# A nanobody against a TrfB-related DNA-binding protein

The target, a TrfB-related DNA-binding protein from Bacillales (possibly a single domain of it): MGAVAIDVNANERKLEVMFPMDTKEGVETFLEHYTYLKELMYFSGDYDALIMVIDFEDAFDNCGLTVAERLIIQKVFIEDMKRVDIAKELGVTKQTVQNWSNRSIEKIAKYYKEVEESE

The starting nanobody, or VHH: QVQLVESGGGLVQAGGSLRLSCAASGSVVRFGFGGWYRQAPGKQREVVATSISPDDINYADSVKGRFTISRDNDKNTVDLQMNNLKPEDTADYYCRALTEGPRLLFKDYWGQGTQVTVSS

Here is the predicted structure of the unmutated complex.
């Protein structure tokens, strides 16, 4: 097996560019890849993925999500459930699920934006 | 290990009342979401009432105005007050709770159920 040179700084910049976490779109895209990033850190020891996952998990714990908002992130992005099925399971409307998802993403993006501004 | 324990089921005449109670046993946990579900023989399990927060409470249309869900976050209990019971309320009633687990993981627990029978 030939050795592969990996530029940790380049990988870190690439992930940061792929996931601009101070935006709703960036947070949503990151969440869609969250399981993959965890696999990268677990199975390949990818240091950039590790840092990004750890930073996100800290933000998730500290951005002020309600129980419903945290639950929706788990069901939509980790369990890969459709919003209509989540609504049926929880006894709420599909619009309520959508509202929780939107507010979750907004709170996460706001947290990252505030951290950047305080540096 | 967390277990949900239901109590308060039984046989009651139509128009009567029952109060179902659900408590966590074992380790101390905080309930996030709490709910009651029911399943009549030969039918699919359906939602009866859910409490996402003290201000976010939802009821099935068939029980609105008759049933009230309440939580005691200090005792980690979820109760269902059932008034003006009808024969169509006859079912196994199941408590469900979501508790905080390790990062990004909620633990989803179901009780073993309590039977409610409403006679005409």
């Amino acid at each position: 097996m030939g050795a592969v040179a990996i530029d940790v700084n380049a990988n870190e910049r690439k992930l940061e560019v792929m996931f601009p976490m101070d935006t709703k779109e960036g947070v949503e895209t990151f969440l869609e890849h969250y399981t993959y990033l965890k696999e990268l850190m677990y199975f390949s020891g990818d240091y950039d993925a590790l840092i990004m996952v750890i930073d996100f998990e800290d933000a998730f714990d500290n951005c002020g999500l309600t129980v419903a908002e945290r639950l929706i992130i788990q069901k939509v992005f980790i369990e890969d459930m459709k919003r209509v099925d989540i609504a049926k399971e929880l006894g709420v409307t599909k619009q309520t699920v959508q509202n929780w998802s939107n507010r979750s993403i907004e709170k996460i993006a706001k947290y990252y934006k505030e951290v950047e501004e305080s540096e | 290990q967390v277990q949900l324990v239901e109590s308060g089921g039984g046989l009651v005449q139509a128009g009567g009342s029952l109060r179902l109670s659900c408590a966590a046993s074992g380790s101390v946990v905080r309930f996030g979401f709490g709910g009651w579900y029911r399943q009549a023989p030969g039918k699919q399990r359906e939602v009866v009432a859910t409490s996402i927060s003290p201000d976010d409470i939802n009821y099935a249309d068939s029980v609105k105005g008759r049933f009230t869900i309440s939580r005691d976050n200090d005792k980690n209990t979820v109760d269902l007050q059932m008034n003006n019971l009808k024969p169509e309320d006859t079912a196994d009633y199941y408590c469900r709770a979501l508790t905080e687990g390790p990062r990004l993981l909620f633990k989803d627990y179901w009780g073993q159920g309590t039977q409610v029978t409403v006679s005409s």

Residues are numbered sequentially along each chain, not by an antibody scheme. The site was mostly helical. The nanobody's CDR3 loop reached from the acidic target residues E57 and D61, past Y34, F60 and I78, to the helix carrying R70, L71 and Q74. CDR1, CDR2 and parts of the framework faced target A68, E89, L90, G91 and W100.

All structures and binding effects here were computed, and only experiments could confirm them. Every substitution was in the nanobody, and each design was built on and compared with the baseline, the best design up to that point.

## CDR2 and the flanks of CDR3

The first design was I52→S/R96→Y. I52, in CDR2, had rested against target A68 and W100, while R96, in CDR3, had formed a salt bridge with target E89 near the like-charged K75. The calculation strongly disfavored the pair and could not place the nanobody reliably. Either the loss of hydrophobic packing or the loss of the charge pair could have been responsible.

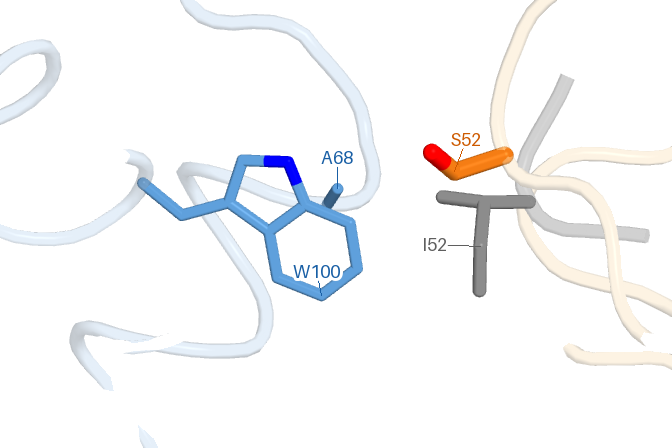
I52→S beside target A68 and W100, with the old side chain gray, the new one orange and target residues blue. These views use one predicted model apiece and draw its polar contacts as dashes; the discussion ignores those that don't recur across predictions.

In D56→V/F106→S, the CDR2 aspartate had leaned on target W100. F106, in CDR3, had lain against target V67, R70, L71 and Q74, with its backbone hydrogen-bonded to Q74. This design was far less likely to bind, by the model, and had no dependable binding mode. Serine cannot cover the surface that a phenyl ring does, a plausible cause, although V56 may have contributed.

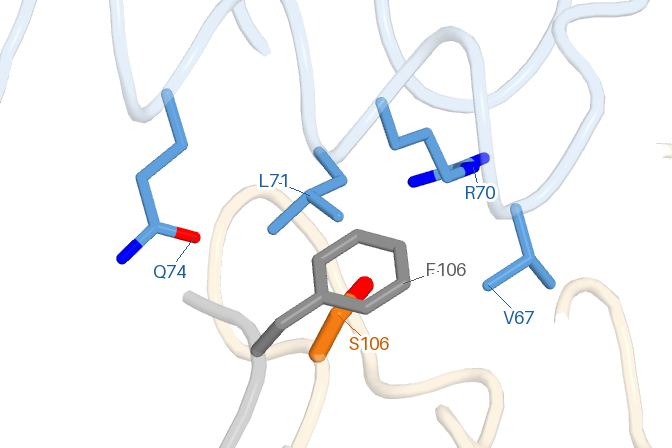
F106→S with target V67, R70, L71 and Q74.

L105→Y/F106→L changed the same phenylalanine and its neighbor, which had only grazed target Q74. It came out far behind in the prediction, with the nanobody's position uncertain. Leucine is hydrophobic but smaller than phenylalanine and not flat, so hydrophobicity alone may have been insufficient at 106. The tyrosine's share could not be separated here.

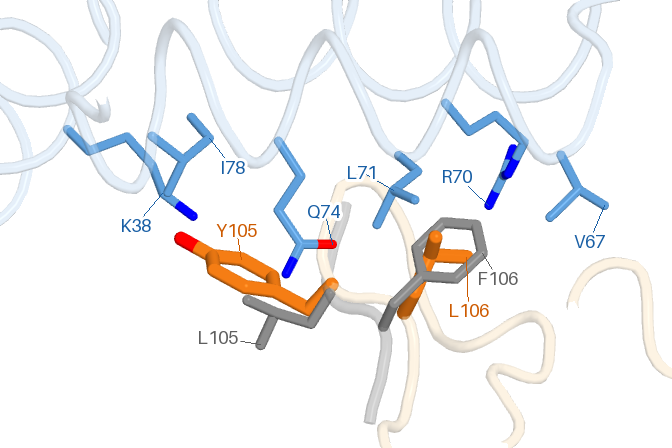
L105→Y/F106→L with target K38, V67, R70, L71, Q74 and I78.

I52→V/F106→I shortened the side chain touching target A68 and W100 and put a branched one in place of the ring lying along target V67 to Q74. The design underperformed greatly in silico, and no convincing complex emerged. Both substitutions kept nonpolar character while removing volume, which suggested that size or shape mattered at one or both positions.

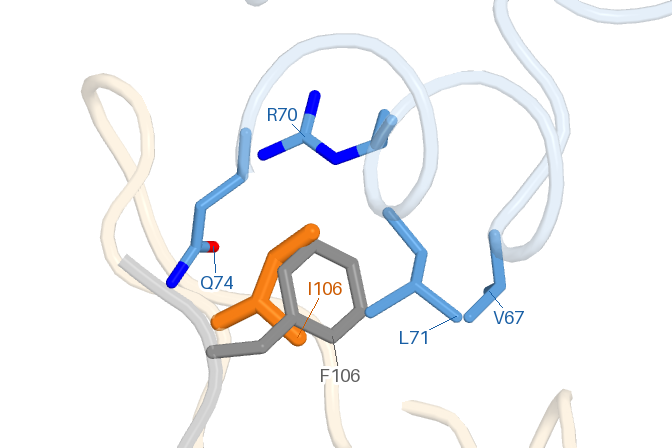
F106→I with target V67, R70, L71 and Q74.

## CDR3 and the target's acidic residues

R103→Q/D108→E altered two charged CDR3 residues. R103 had made a salt bridge with target D61, packed against E57 and hydrogen-bonded to the E57 backbone. D108 had sat close to target E89, another negative charge. Predicted binding was essentially unchanged, and the baseline stayed. Q103 kept only the packing on E57, and E108 made no lasting contact. The salt bridge may have been worth little, or relief of the repulsion at 108 may have offset its loss.

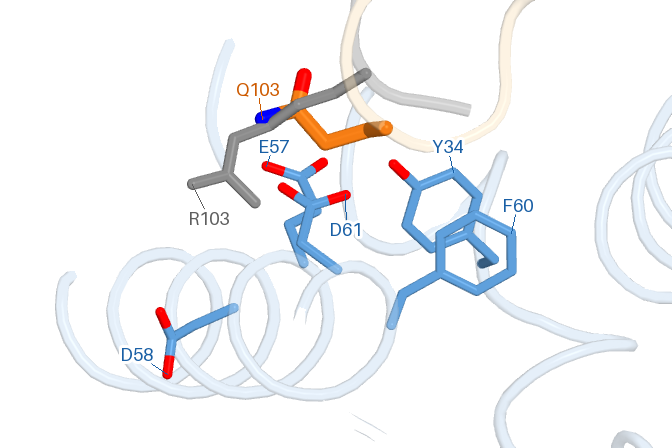
R103→Q with target Y34, E57, D58, F60 and D61.

R103→Y/F106→T replaced both the arginine at target E57 and D61 and the ring beside target L71. It was predicted to bind far more weakly and could not be positioned with confidence. Since losing the arginine had just been tolerated, the small, polar T106 was the likelier cause, though a bulky Y103 could also have fitted poorly.

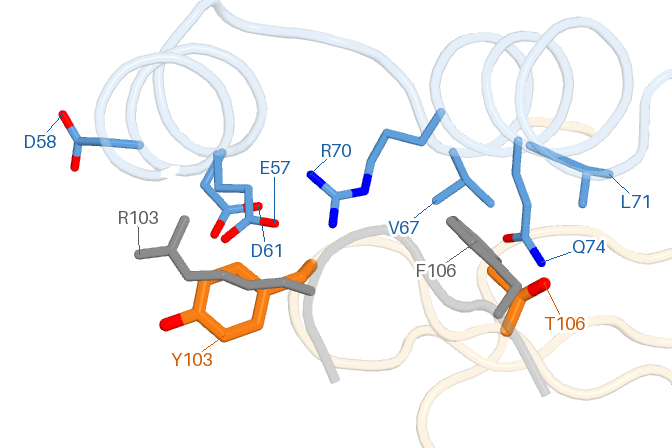
R103→Y/F106→T with target E57, D61, V67, R70, L71 and Q74.

## CDR1 and the edges of the site

F33→V/I52→P involved the CDR1 ring that had pressed on target L90 and the isoleucine next to target A68 and W100. The pair was heavily disfavored by the calculation, leaving no trustworthy arrangement to inspect. Valine offers less surface for packing, and proline restricts the backbone and may have distorted CDR2.

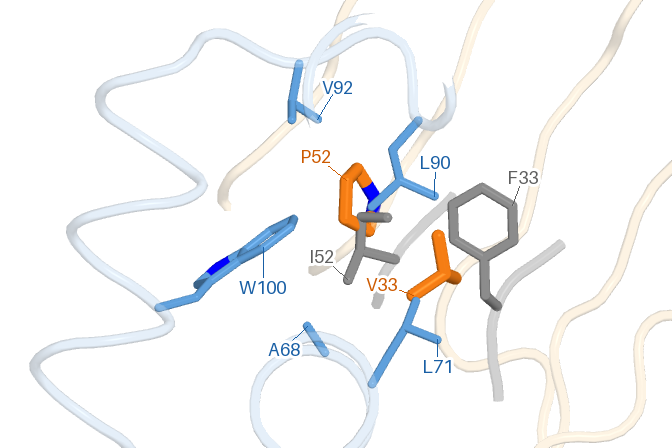
F33→V/I52→P with target A68, L71, L90, V92 and W100.

G32→L/N58→W enlarged two peripheral residues. G32, in CDR1, had just brushed target V67, and N58, in CDR2, had been in marginal contact with target G91 and V92. The design fell far behind in the prediction and lacked a well-defined binding mode. Light contact need not mean spare room: either new side chain may have crowded the interface, and replacing glycine can strain a loop.

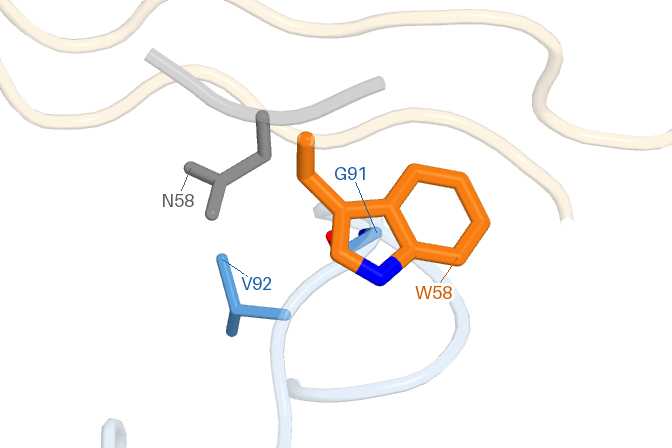
N58→W beside target G91 and V92.

In V28→T/L105→N, the CDR1 valine had made no consistent target contact and the leucine had skimmed target Q74. The design performed about as well as the baseline in silico and was not kept. T28 likewise stayed clear of the target, and N105 touched Q74 just as lightly, so neither position appeared to need a hydrophobic side chain.

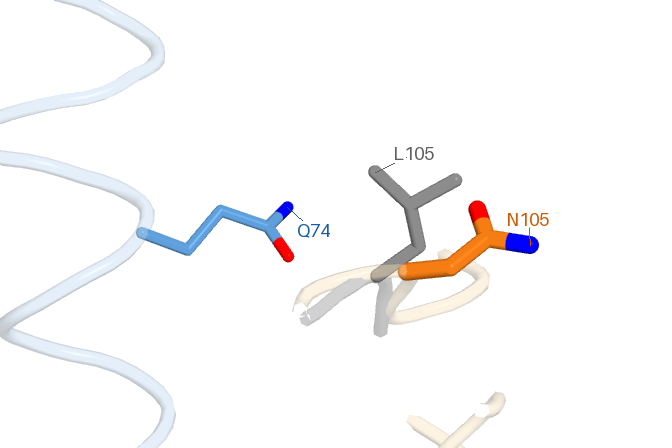
L105→N beside target Q74.

## The CDR3 tip and the surface around target W100

R103→S/F106→Y shortened the residue paired with target D61 and added a hydroxyl to the ring against target V67, R70, L71 and Q74. The design was less likely to bind, by the model, and its placement was uncertain. The drop was milder than in the earlier designs that altered 106, perhaps because the ring survived. The hydroxyl, the serine or both could have caused it.

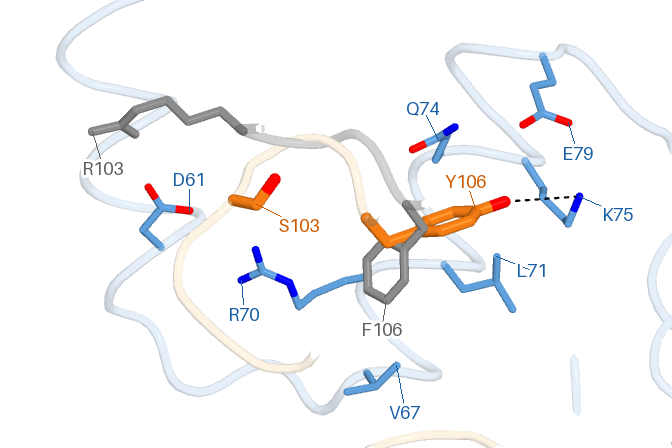
R103→S/F106→Y with target D61, V67, R70, L71, Q74 and K75.

Next came T50→S/L104→F. T50, in CDR2, had packed against target L90 and hydrogen-bonded to its backbone, while L104 had nestled among target Y34, F56, F60 and I78. The prediction was a draw, so the baseline remained. S50 kept the hydrogen bond but lost the packing, and F104 traded target F56 for Q74. Nearby, R103 reached target F60 and the L105 backbone bonded to Q74. The hollow around 104 seemed to accept either large nonpolar residue, though gains and losses may have cancelled.

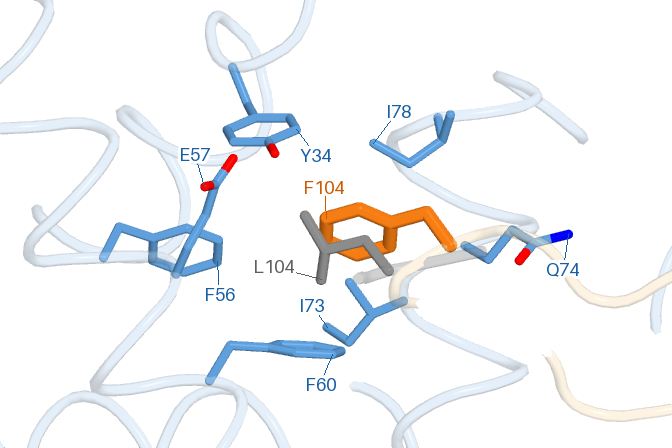
L104→F with target Y34, F56, F60, I73, Q74 and I78.

I52→F/R103→T placed a ring where isoleucine had met target A68 and W100, and a short side chain where arginine had met target E57 and D61. This design was predicted to bind more tightly and became the baseline. F52 kept both neighbors and extended to target L90. T103 packed against target E57 and F60 and replaced the salt bridge to D61 with a hydrogen bond. The ring probably filled its nonpolar patch better, while threonine offered both a methyl and a hydroxyl to a mixed surface. The credit could not be divided.

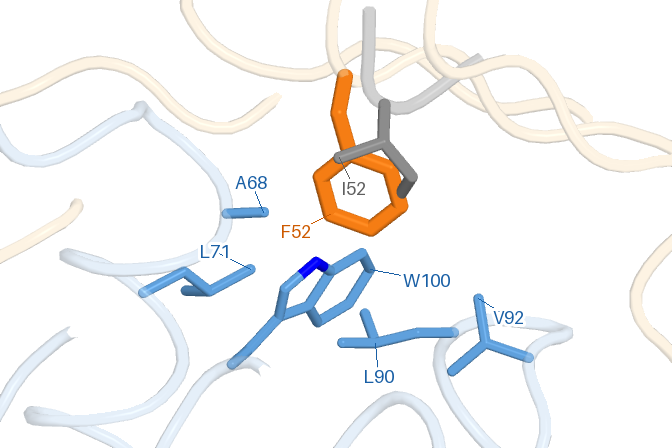
I52→F with target A68, L71, L90, V92 and W100.

N58→Q/T103→S lengthened the asparagine, which now rested on target V92, and removed the methyl from the threonine at target E57, F60 and D61. It underperformed the new baseline in silico. Q58 still touched V92, as F52 now did too. S103 kept E57 and gained a backbone hydrogen bond to target R70, but lost F60 and D61. The methyl may have helped seat the residue where its hydroxyl could reach D61, although Q58 was not tested alone.

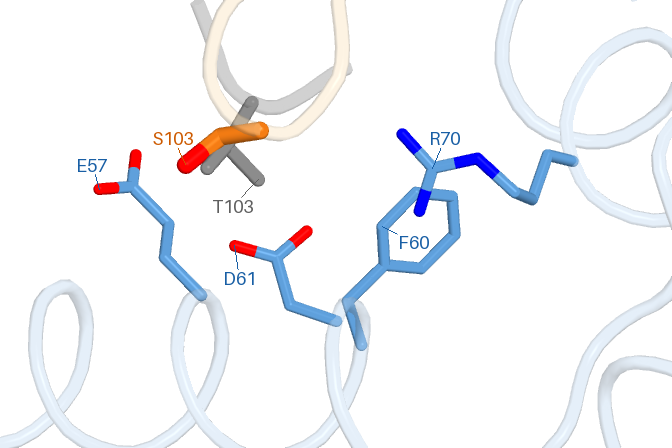
T103→S with target E57, F60, D61 and R70.

F52→L/T103→R removed the ring from target A68, L90 and W100 and restored arginine in place of the threonine bonded to target D61. The calculation disfavored it by a wide margin and found no reliable complex. This sequence differed from the starting nanobody only in having leucine for isoleucine at 52, which suggested that the position was sensitive to shape as well as size.

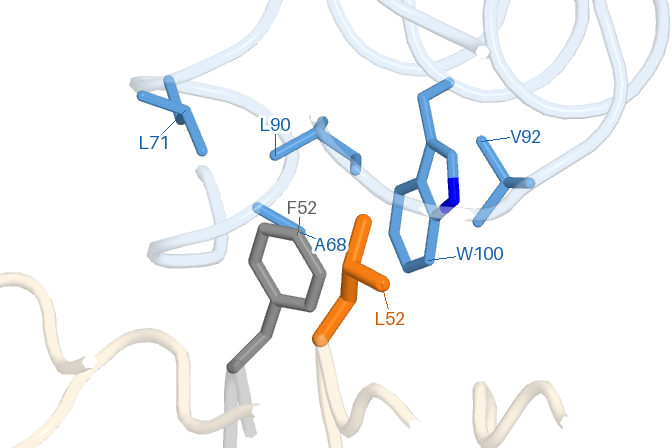
F52→L with target A68, L71, L90, V92 and W100.

## Around target W100 and Q74

D56→N/L105→Y changed two residues with only glancing contacts in the baseline, to target W100 and Q74 respectively. It came out far ahead in the prediction, and both substitutions were carried forward. N56 packed against W100, Y105 still only grazed Q74, and L104 gained target I73 and Q74. A neutral amide may sit against tryptophan more easily than a carboxylate, and Y105 may have helped settle CDR3, but these modest changes did not fully explain so large a gain. Y105 had also appeared in L105→Y/F106→L, so that earlier loss now pointed more toward L106.

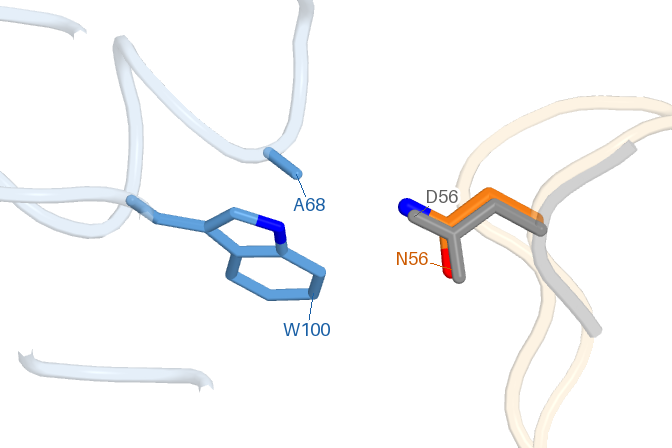
D56→N with target A68 and W100.

F52→V/T103→I shrank the residue against target A68, L90 and W100 and removed the hydroxyl from the one bonded to target D61. The design was predicted to bind much more weakly. V52 no longer reached L90, and I103 touched E57, F60 and D61 without the hydrogen bond. New contacts from N58 to target G91 and from the Y105 backbone to Q74 did not compensate. Poorer filling at 52 and a nonpolar group beside a carboxylate were both plausible costs.

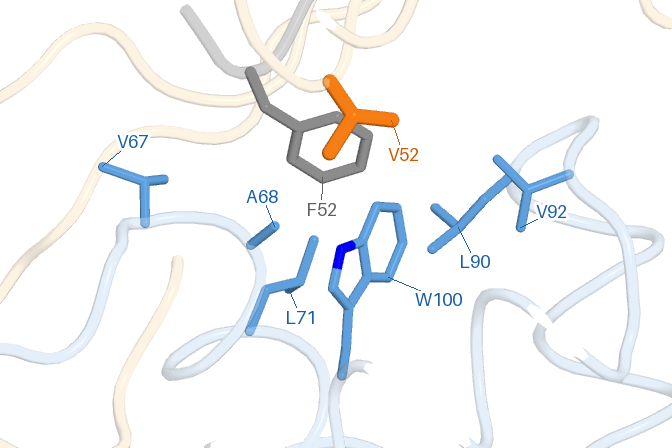
F52→V with target V67, A68, L71, L90, V92 and W100.

R30→P/F106→R combined a CDR1 position that had no regular target contact with the ring on the target's V67 to Q74 stretch. It was much less likely to bind, by the model. P30 remained out of contact. R106 kept the backbone bond to Q74, but its side chain packed only against target R70, bringing positive charges together. T103 also lost target F60 and its bond to D61, and L104 lost I73. Repulsion and missing ring contacts probably unsettled the loop, though proline may have affected CDR1.

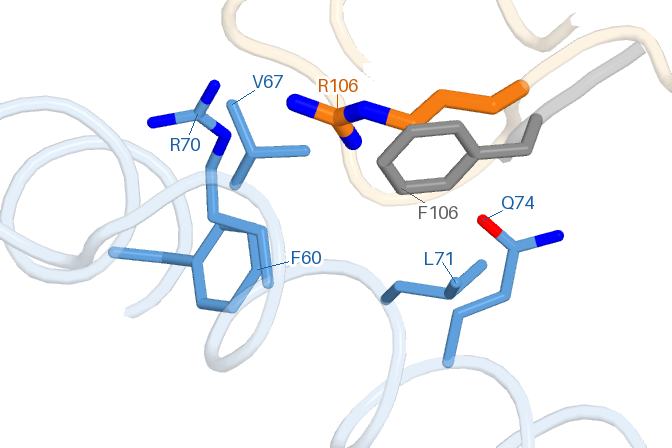
F106→R with target F60, V67, R70, L71 and Q74.

In V29→F/Y105→H, the CDR1 valine had made no persistent contact and the tyrosine had only brushed target Q74. The design outperformed the baseline in silico and replaced it. F29 stayed off the target, while H105 hydrogen-bonded to Q74 through its backbone. Histidine may have favored a suitable loop shape, but that bond had also appeared with leucine and tyrosine in designs that did not improve, so the contacts left the gain partly unexplained.

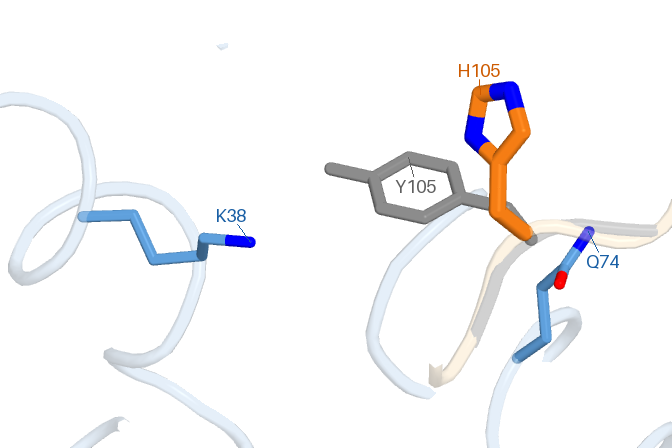
Y105→H with target K38 and Q74.

## What this target wants from a binder

That last design was the best overall. It carried V29→F/I52→F/D56→N/R103→T/L105→H, had a confidently modelled interface and was predicted to bind far more tightly than the starting nanobody.

Its sequence: QVQLVESGGGLVQAGGSLRLSCAASGSVFRFGFGGWYRQAPGKQREVVATSFSPDNINYADSVKGRFTISRDNDKNTVDLQMNNLKPEDTADYYCRALTEGPTLHFKDYWGQGTQVTVSS

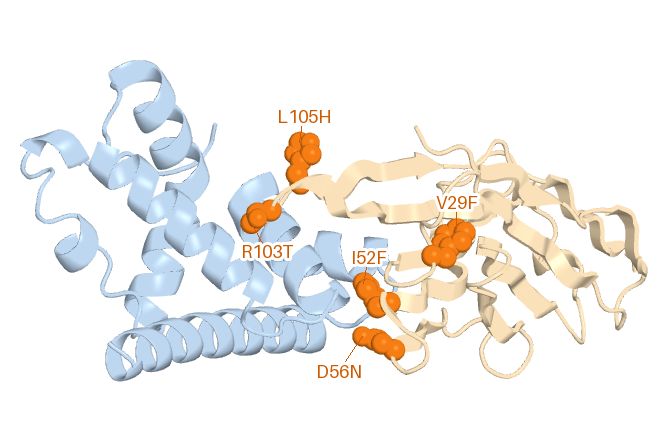
The whole final complex, with the target pale blue, the nanobody pale orange and the side chains that differ from the start as orange spheres.

The predictions favored three nonpolar anchors on the nanobody: phenylalanine at 106 against target R70, L71 and Q74, phenylalanine at 52 against target A68, L90 and W100, and leucine at 104 among target Y34, F56, F60, I73 and I78. Phenylalanine also appeared tolerable at 104. Around these, they favored a neutral asparagine at 56 beside target W100, threonine at 103 to pack on target F60 and bond to D61, and histidine or tyrosine at 105. Because substitutions came in pairs, these preferences remain inferences, and F29 had no evident role.

The final model also retained the nanobody's F33 and T50 on target L90, V47 on G91, L98 on L71, a hydrogen bond from Y37 to the E89 backbone, and salt bridges from R96 to E89 and E100 to R70. Several of these were never varied.

The calculations argued against replacing F106, since every design that did so lost ground, including the one that put a positive charge beside target R70. They also disfavored designs with smaller residues at 52, serine or isoleucine in place of T103, or added bulk at 32 and 58 together.